Designing a minibinder against thymidylate kinase from Bacillota

Target sequence: MAYVITFEGIDGTGKGTQMDRLAASLNARGLRVKVLSFPIYDSFFGSEVGAFLTGRDGVRADTVDGKSMALWFALDRFEAFRRFDMSDCDVLLINRYVLSNAVYQSIRDCDLGKPDLLDFILSLEHEHFGIPRPDLILLFDMDLEAAANNVDRKGFRDYVGNGRDIYESIPAIQLRAREKYLAYAARLDSVSVIPCMEGGRLKSIDEIGALVDAAVAERLPIV

Starting binder sequence: KRRIRISKRSITNPDGFRKLRPSINALDFSDEPLAVAIGLALLGALDDDDDDDDDDDEVEIEIEE

Predicted starting complex, target first:
Amino acid sequence: MAYVITFEGIDGTGKGTQMDRLAASLNARGLRVKVLSFPIYDSFFGSEVGAFLTGRDGVRADTVDGKSMALWFALDRFEAFRRFDMSDCDVLLINRYVLSNAVYQSIRDCDLGKPDLLDFILSLEHEHFGIPRPDLILLFDMDLEAAANNVDRKGFRDYVGNGRDIYESIPAIQLRAREKYLAYAARLDSVSVIPCMEGGRLKSIDEIGALVDAAVAERLPIV
Amino acid sequence: KRRIRISKRSITNPDGFRKLRPSINALDFSDEPLAVAIGLALLGALDDDDDDDDDDDEVEIEIEE
């Protein structure tokens, strides 16, 4: 049975770099590692998710009810795991997974006074669609207030993609997502929070990597 | 009552899917069983083997309002 490690957090935290670093380290130790990144934009349901995220066909993800949008994201994963063979890997690394769905789809609904979607989404994806539960969730956390004070926030706040991924182009969504991630981490036993900042300074790739290595060693007895 | 019909043809035909997508987005998924039923029907339709489906294998889901 493969160990499942997921990489979660807001955009810009270096999740992909840390995932590549961990994959190389595990491979060097003789483990067979597979990697998935969601959404899978060239799949049937992943391409629909991409359309919603860019507003193609006139329907933007932030205008759709959170449960409906959660279903489209869940189908992207469900499609992938119906055909994915886990029997030939020791570790599966996943860049964005079920927790991303819970976080991002809850923001709009909670702003409208609706319940958050964590329990609905965990049940839909893990209980009903049966996709694997992660053994470890690495949550990469960045203190945006500290980063904003030390980095030119004019560049960050002035960046608005025209027709790009709406979650990436709206800084307020990223701040709300960070809050949701931390709230959900307190409810889940499998989450390890990786603090990416030290004071006002972004930690180096190696400093963050050392924290990742420690979290993996603590949770996974053979690695 | 509303009815949503899902088949391989309805999701692979661009005109059909263009109509199906907004119908799914308009559903109230306050009950998990409806979301599950729609998801299973959509994935089942996508995975369907066209060689065996000269007949239209349609799943119809009745929506209580």

All structures and binding effects here are predictions, obtained by scoring modelled interfaces rather than by experiment.

With the starting binder as the template, how does a mutant carrying I6L, S23L, I24V and E32Q fare?

Prediction: It is disfavored by the calculation, and no reliable pose emerges. In the template, I24 rests against target W72, while E32 lies on target F120 and hydrogen-bonds to target S123. I6 and S23 make no lasting contact. Valine shortens the side chain and glutamine removes a charge, but neither can be singled out.

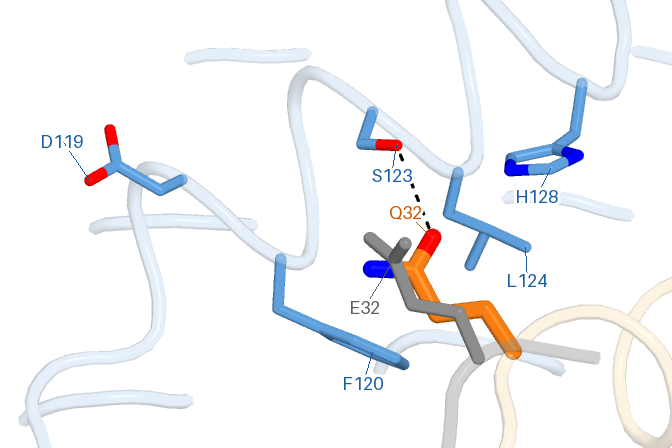
E32Q near target F120, S123 and H128, with the old side chain gray, the new one orange and target residues blue. These views use one predicted model apiece and draw its polar contacts as dashes; the discussion ignores those that don't recur across predictions.

What do N25L in the second helix and V36Y in the third do?

Prediction: The mutant is predicted to bind worse, with its placement uncertain. Binder N25 touches target F52 and V64 and hydrogen-bonds to W72 and, through backbone, S68. Leucine cannot form side-chain hydrogen bonds, and tyrosine may crowd the spot where V36 meets target H128.

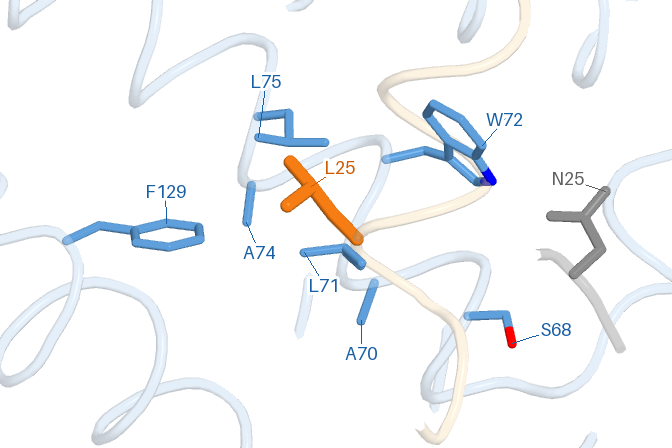
N25L, overlaid on the template's pose, near target S68, L71 and W72.

How does the template respond to F29K with E32D?

Prediction: Predicted affinity decreases, and the complex cannot be modelled with confidence. The binder's loop residue F29 lies against target K67, S68 and L71. Lysine would replace its ring with a positive charge beside K67, while the shorter aspartate at 32 might not reach target S123.

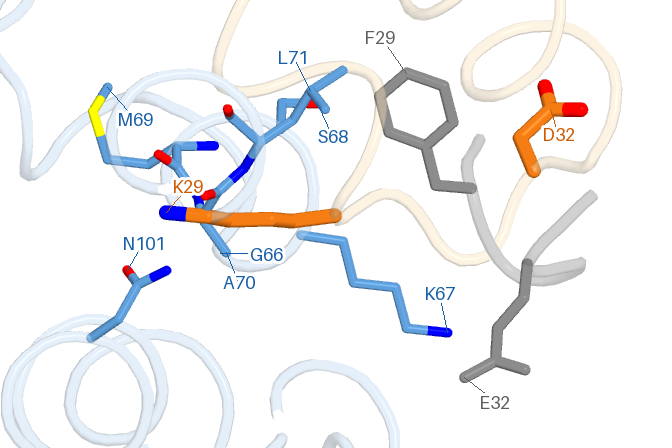
F29K and E32D, overlaid on the template's pose, near target K67, S68 and L71.

Consider S30Q in a loop with A35F, L43H and L46F in the third helix. What follows?

Prediction: This mutant is inferior by the score and lacks a dependable pose. S30 only grazes target K67, but A35 contacts target F120, L43 meets target F78, E79 and R82, and L46 meets target F44, F45 and E79. Adding rings at these packed positions may overfill the interface.

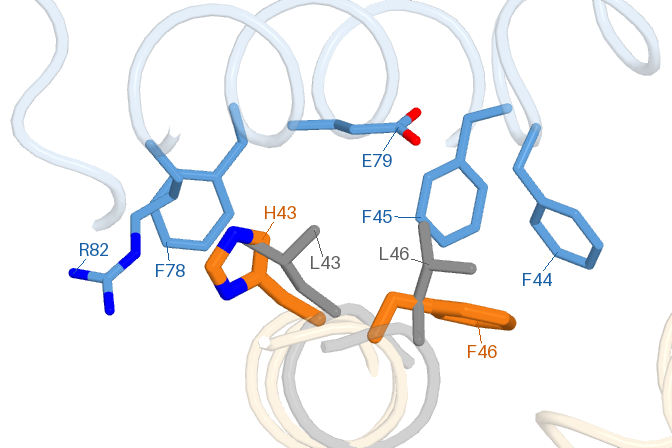
L43H and L46F near target F44, F45, F78, E79 and R82.

What happens with S30A, E32P, L43Y and E65Q?

Prediction: The set is predicted to be harmful, though the binding geometry is unresolved. Proline cannot keep the side-chain hydrogen bond of E32 to target S123, and tyrosine adds bulk near target F78. S30 and E65 contribute little direct contact. The responsible substitution is unknown.

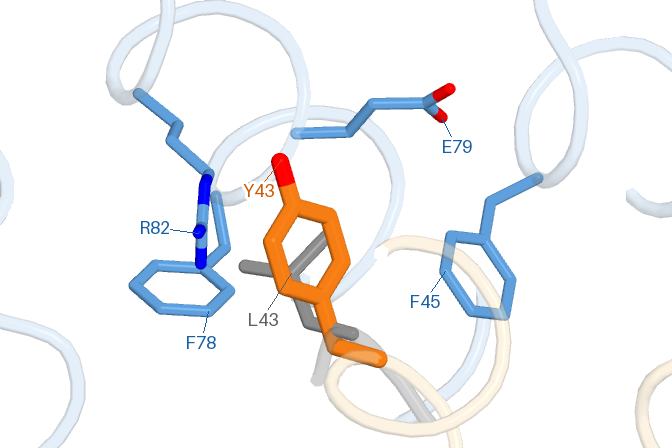
L43Y near target F45, F78, E79 and R82.

How does L43Y fare alongside I11L, R21V and N25S?

Prediction: The calculation disfavors the mutant and finds no convincing pose. Binder R21 forms salt bridges with target E48 and D57 and lies along F52 and W72; valine has neither the charge nor the reach. Serine shortens N25 near target W72, and I11L reshapes a contact with target F44.

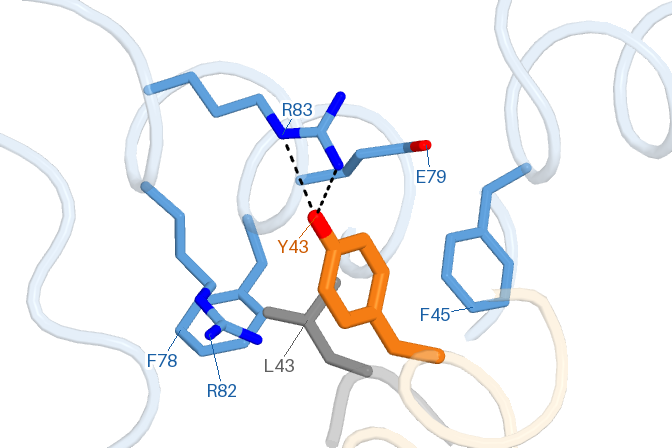
L43Y near target F78, E79, R82 and R83.

What is the effect of A35S and L43I, both in the third helix?

Prediction: Binding is predicted to be worse, and the pose is doubtful. Serine brings a hydroxyl to the nonpolar contact with target F120, while isoleucine moves the side-chain branch closer to the backbone near target F78. Both also suit helices less well, which may matter.

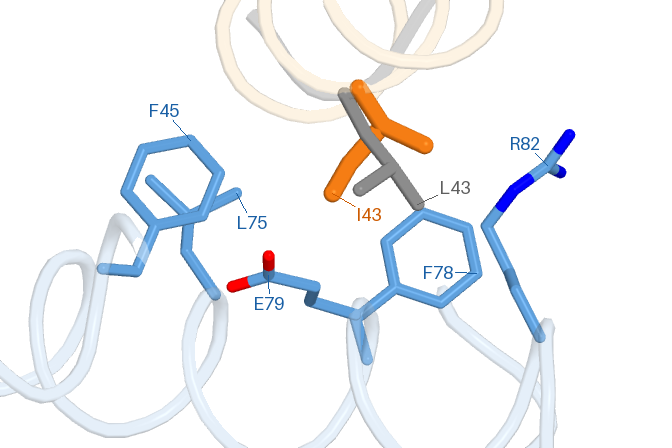
L43I near target L75, F78, E79 and R82.

How do R21V, E32I, G39L and L40D compare with the template?

Prediction: Together they are inferior by the score, with no trustworthy complex. Binder G39 lightly brushes target L71, L75, F78 and F129, so leucine may lack room. L40D puts a charge where leucine meets target F78, and the replacements at 21 and 32 give up polar bonding groups.

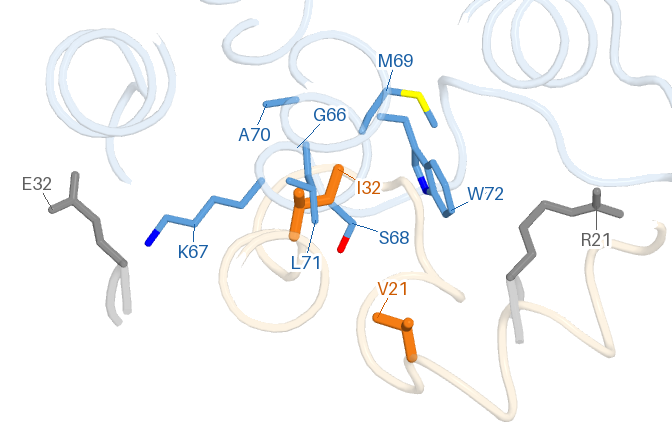
R21V and E32I, overlaid on the template's pose, near target S68, L71 and W72.

What if L43Y is paired with G16R in the second helix?

Prediction: Predicted affinity falls, and the binder's position is unsettled. G16 has no persistent target contact, though replacing glycine can restrict the backbone. Tyrosine enlarges the side chain facing target F78, E79 and R82. The contacts do not reveal which matters.

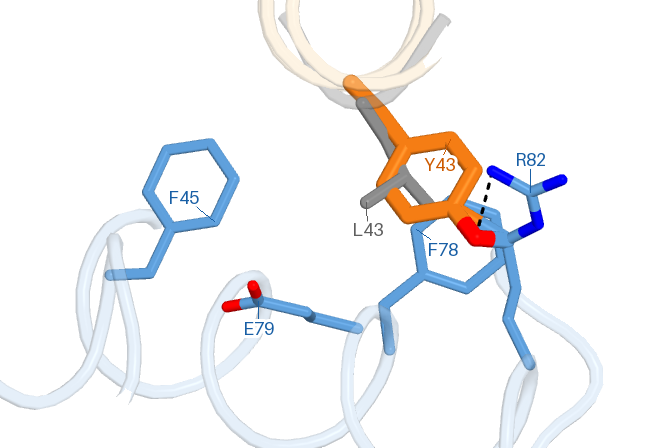
L43Y near target F45, F78, E79 and R82.

Where does a mutant with L27F, E32L, L43K and D47E stand?

Prediction: It is disfavored, without a credible pose. Lysine at 43 could pair with target E79 but would also approach the like charge of R82. D47E lengthens the salt-bridge partner of target R82 and R83, E32L removes a hydrogen-bonding group, and L27F enlarges a residue that only skims target S68.

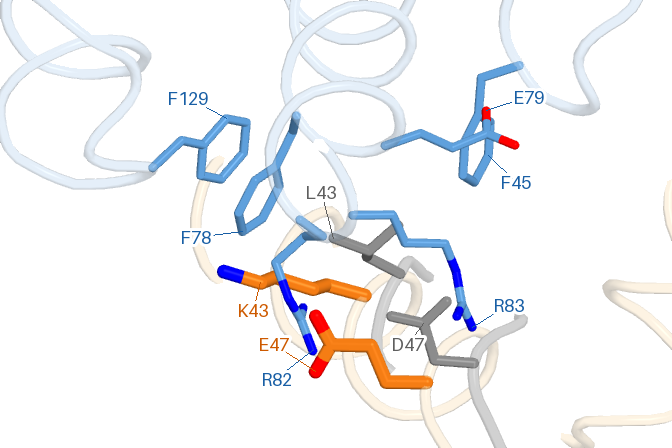
L43K and D47E, overlaid on the template's pose, near target F78, E79, R82 and R83.

What comes of N25I with F29L?

Prediction: The pair is predicted to be harmful, and the modelled arrangement is unreliable. Isoleucine cannot reproduce the hydrogen bond of N25 to target W72, and leucine offers target K67 and L71 less surface than phenylalanine. Either loss could contribute.

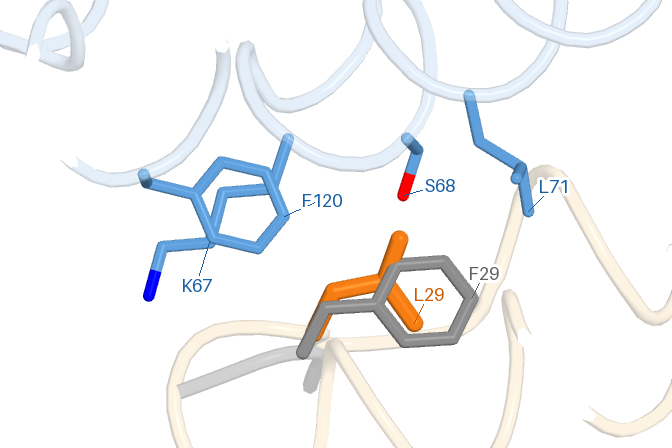
F29L near target K67, S68, L71 and F120.

What about P22A in the second helix with D49E in a loop?

Prediction: This mutant is strongly favored by the calculation and becomes the template. Neither position holds a steady target contact before or after, so direct contacts do not explain the gain. Alanine restores a backbone NH and might steady the helix, but its effect is not separated from that of D49E.

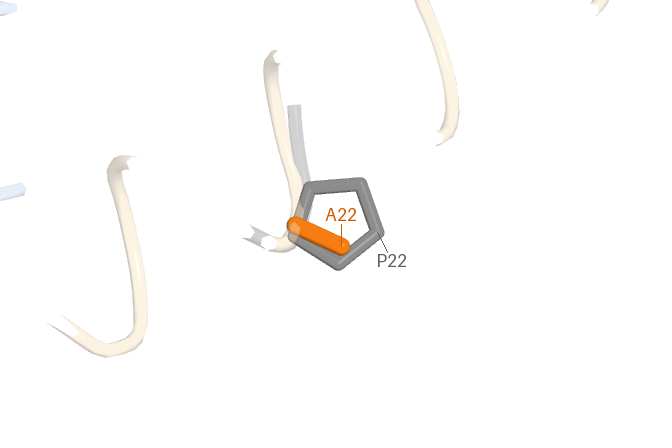
P22A, with no target residue close enough to be drawn.

On this template, how do F17Y, L27V, E32K and A35V perform?

Prediction: The mutant is predicted to bind much worse. Y17 gains a hydrogen bond to target E48 but loses the contact of F17 with target W72. K32 still bonds to target S123 but loses the bond that E32 makes to H128 in this template. V35 reaches target L71 and L124, while binder I38 leaves L71 and binder L40 leaves target F129. The new contacts may come at the cost of established packing.

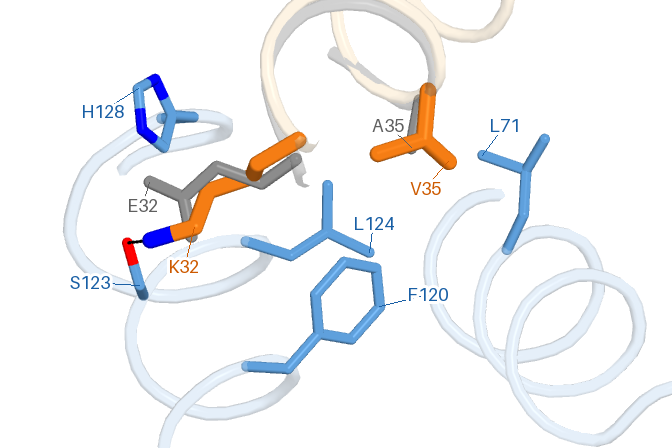
E32K and A35V near target L71, F120, S123, L124 and H128.

What results from L27I with E32I?

Prediction: Predicted affinity increases, and both substitutions enter the template. I27, like leucine, only brushes target S68. I32 trades the hydrogen bonds of glutamate for packing against target F120, S123 and H128, suggesting that this patch accepts a nonpolar side chain. E32I also appeared in a disfavored mutant, so its context probably matters.

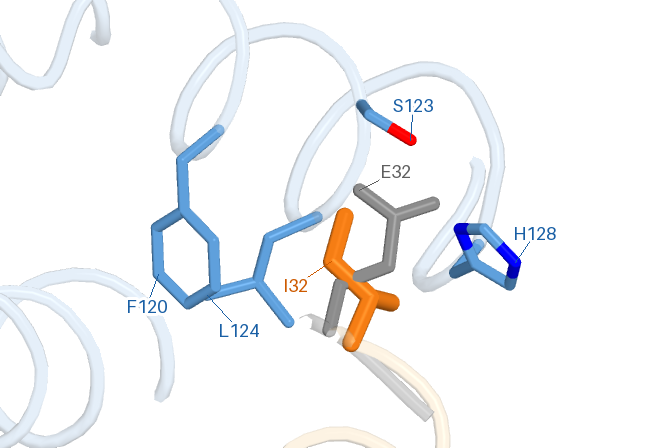
E32I near target F120, S123, L124 and H128.

How does I32P fare with E65Q at the binder's C-terminus?

Prediction: The mutant is far inferior by the score. P32 keeps target F120 but loses S123 and H128, although binder A35 gains target L71. Position 65 has no steady contact either way. Reduced coverage around position 32 is a plausible cause in this combination.

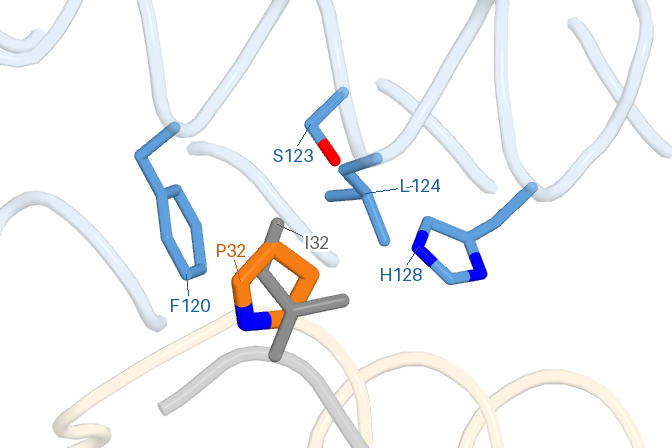
I32P near target F120, S123, L124 and H128.

What do R21I and I32F do together?

Prediction: They are predicted to be very harmful. I21 still touches target E48, F52 and W72, but the salt bridges to E48 and D57 disappear. Binder F17 also loses W72, while L43 gains target L75. Since F32 keeps the same partners as isoleucine, the lost charge pairing is the likelier explanation, though it is not isolated.

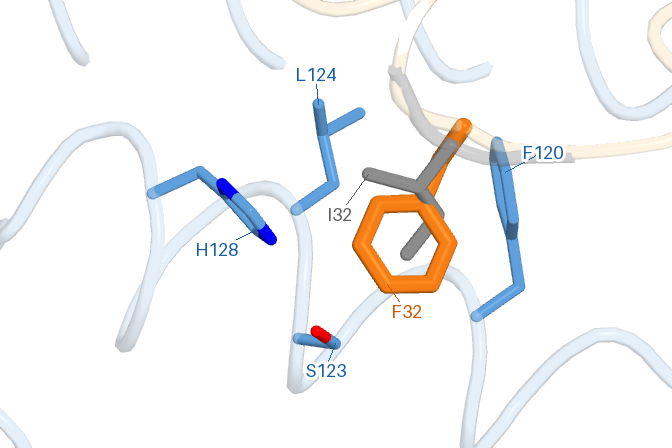
I32F near target F120, S123, L124 and H128.

What is the outcome of R21N with N25D in the second helix?

Prediction: The calculation strongly disfavors this mutant and cannot place it reliably. Asparagine cannot replace the salt bridges of R21, and aspartate adds a charge where N25 meets target V64 and W72. A more negative helix may be a poor match for target E48 and D57.

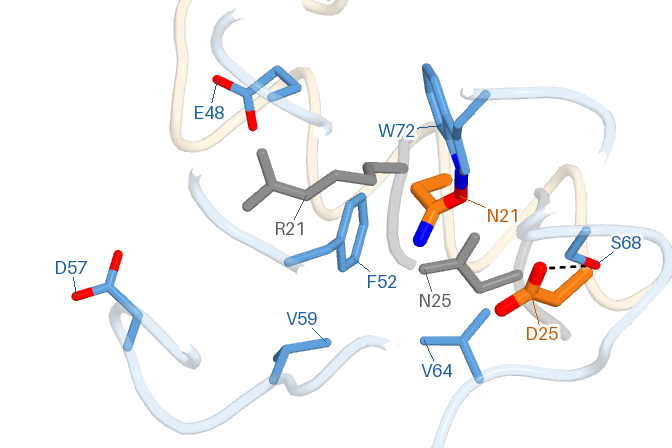
R21N and N25D near target E48, F52, D57, V64 and W72.

How does a mutant with I32P, V36A, L43Y and E60V fare?

Prediction: It is superior by the score and becomes the template. P32 now lies against target F120, S123 and L124, while binder P33 joins A36 on target H128. Y43 keeps target F78, E79 and R82 but loses F45, and V60, in a strand, stays clear of the target. Binder F29 exchanges target S68 for F120, and N25 regains its backbone hydrogen bond to S68. Binder L46 loses target E79, and D47 loses its salt bridge to target R82. P32 and Y43 both occurred in disfavored mutants, so the gain seems to depend on the combination, perhaps with the smaller A36 letting the helix settle differently.

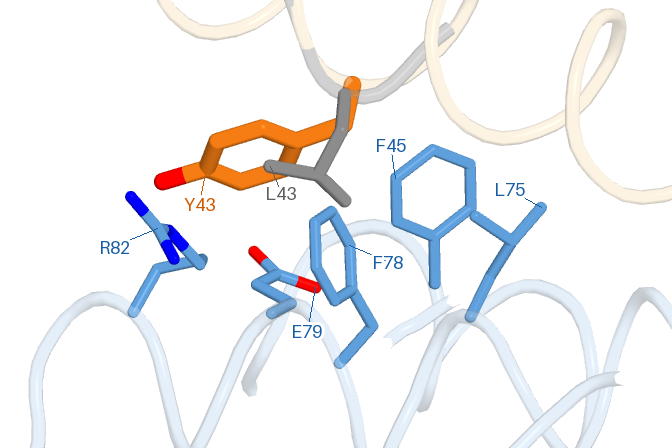
L43Y near target L75, F78, E79 and R82.

This is the best design overall, with a confidently modelled interface and far better predicted binding than the start. It carries P22A, L27I, E32P, V36A, L43Y, D49E and E60V.

Final binder sequence: KRRIRISKRSITNPDGFRKLRASINAIDFSDPPLAAAIGLALYGALDDEDDDDDDDDEVVIEIEE

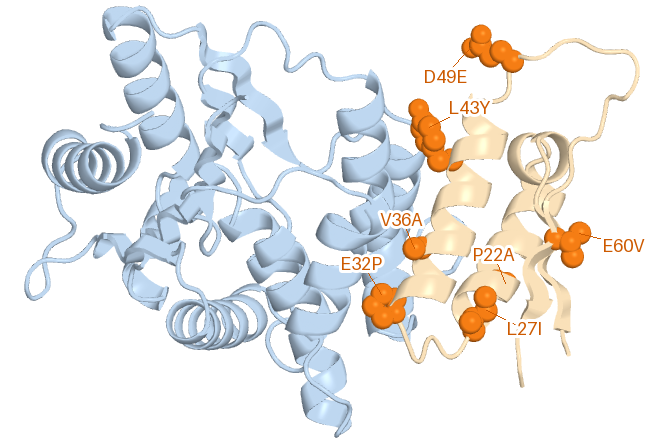
The final complex, with the target pale blue, the binder pale orange and side chains that differ from the start as orange spheres.

The predictions favor a binder that covers the target's aromatic helical surface with nonpolar side chains. Binder I11, F17, I24, L42 and L46 cover target F44, F45 and W72, while F29, I38 and L40 cover target L71, F78, F120 and F129. Within this packing, they favor arginine at 21 for target E48 and D57, and asparagine at 25 for target W72 and S68. Every mutant replacing R21, N25 or F29 is disfavored, although each also carries other changes.

Near target F120, S123 and H128, the favored choices are isoleucine at 32, or proline accompanied by alanine at 36 and tyrosine at 43. Leucine or tyrosine at 43 can span target F78, E79 and R82, depending on context. The predictions argue against removing the polar anchors, putting charges at nonpolar contacts or enlarging several packed residues at once. They also reward attention to positions without target contacts, as the pair P22A and D49E shows.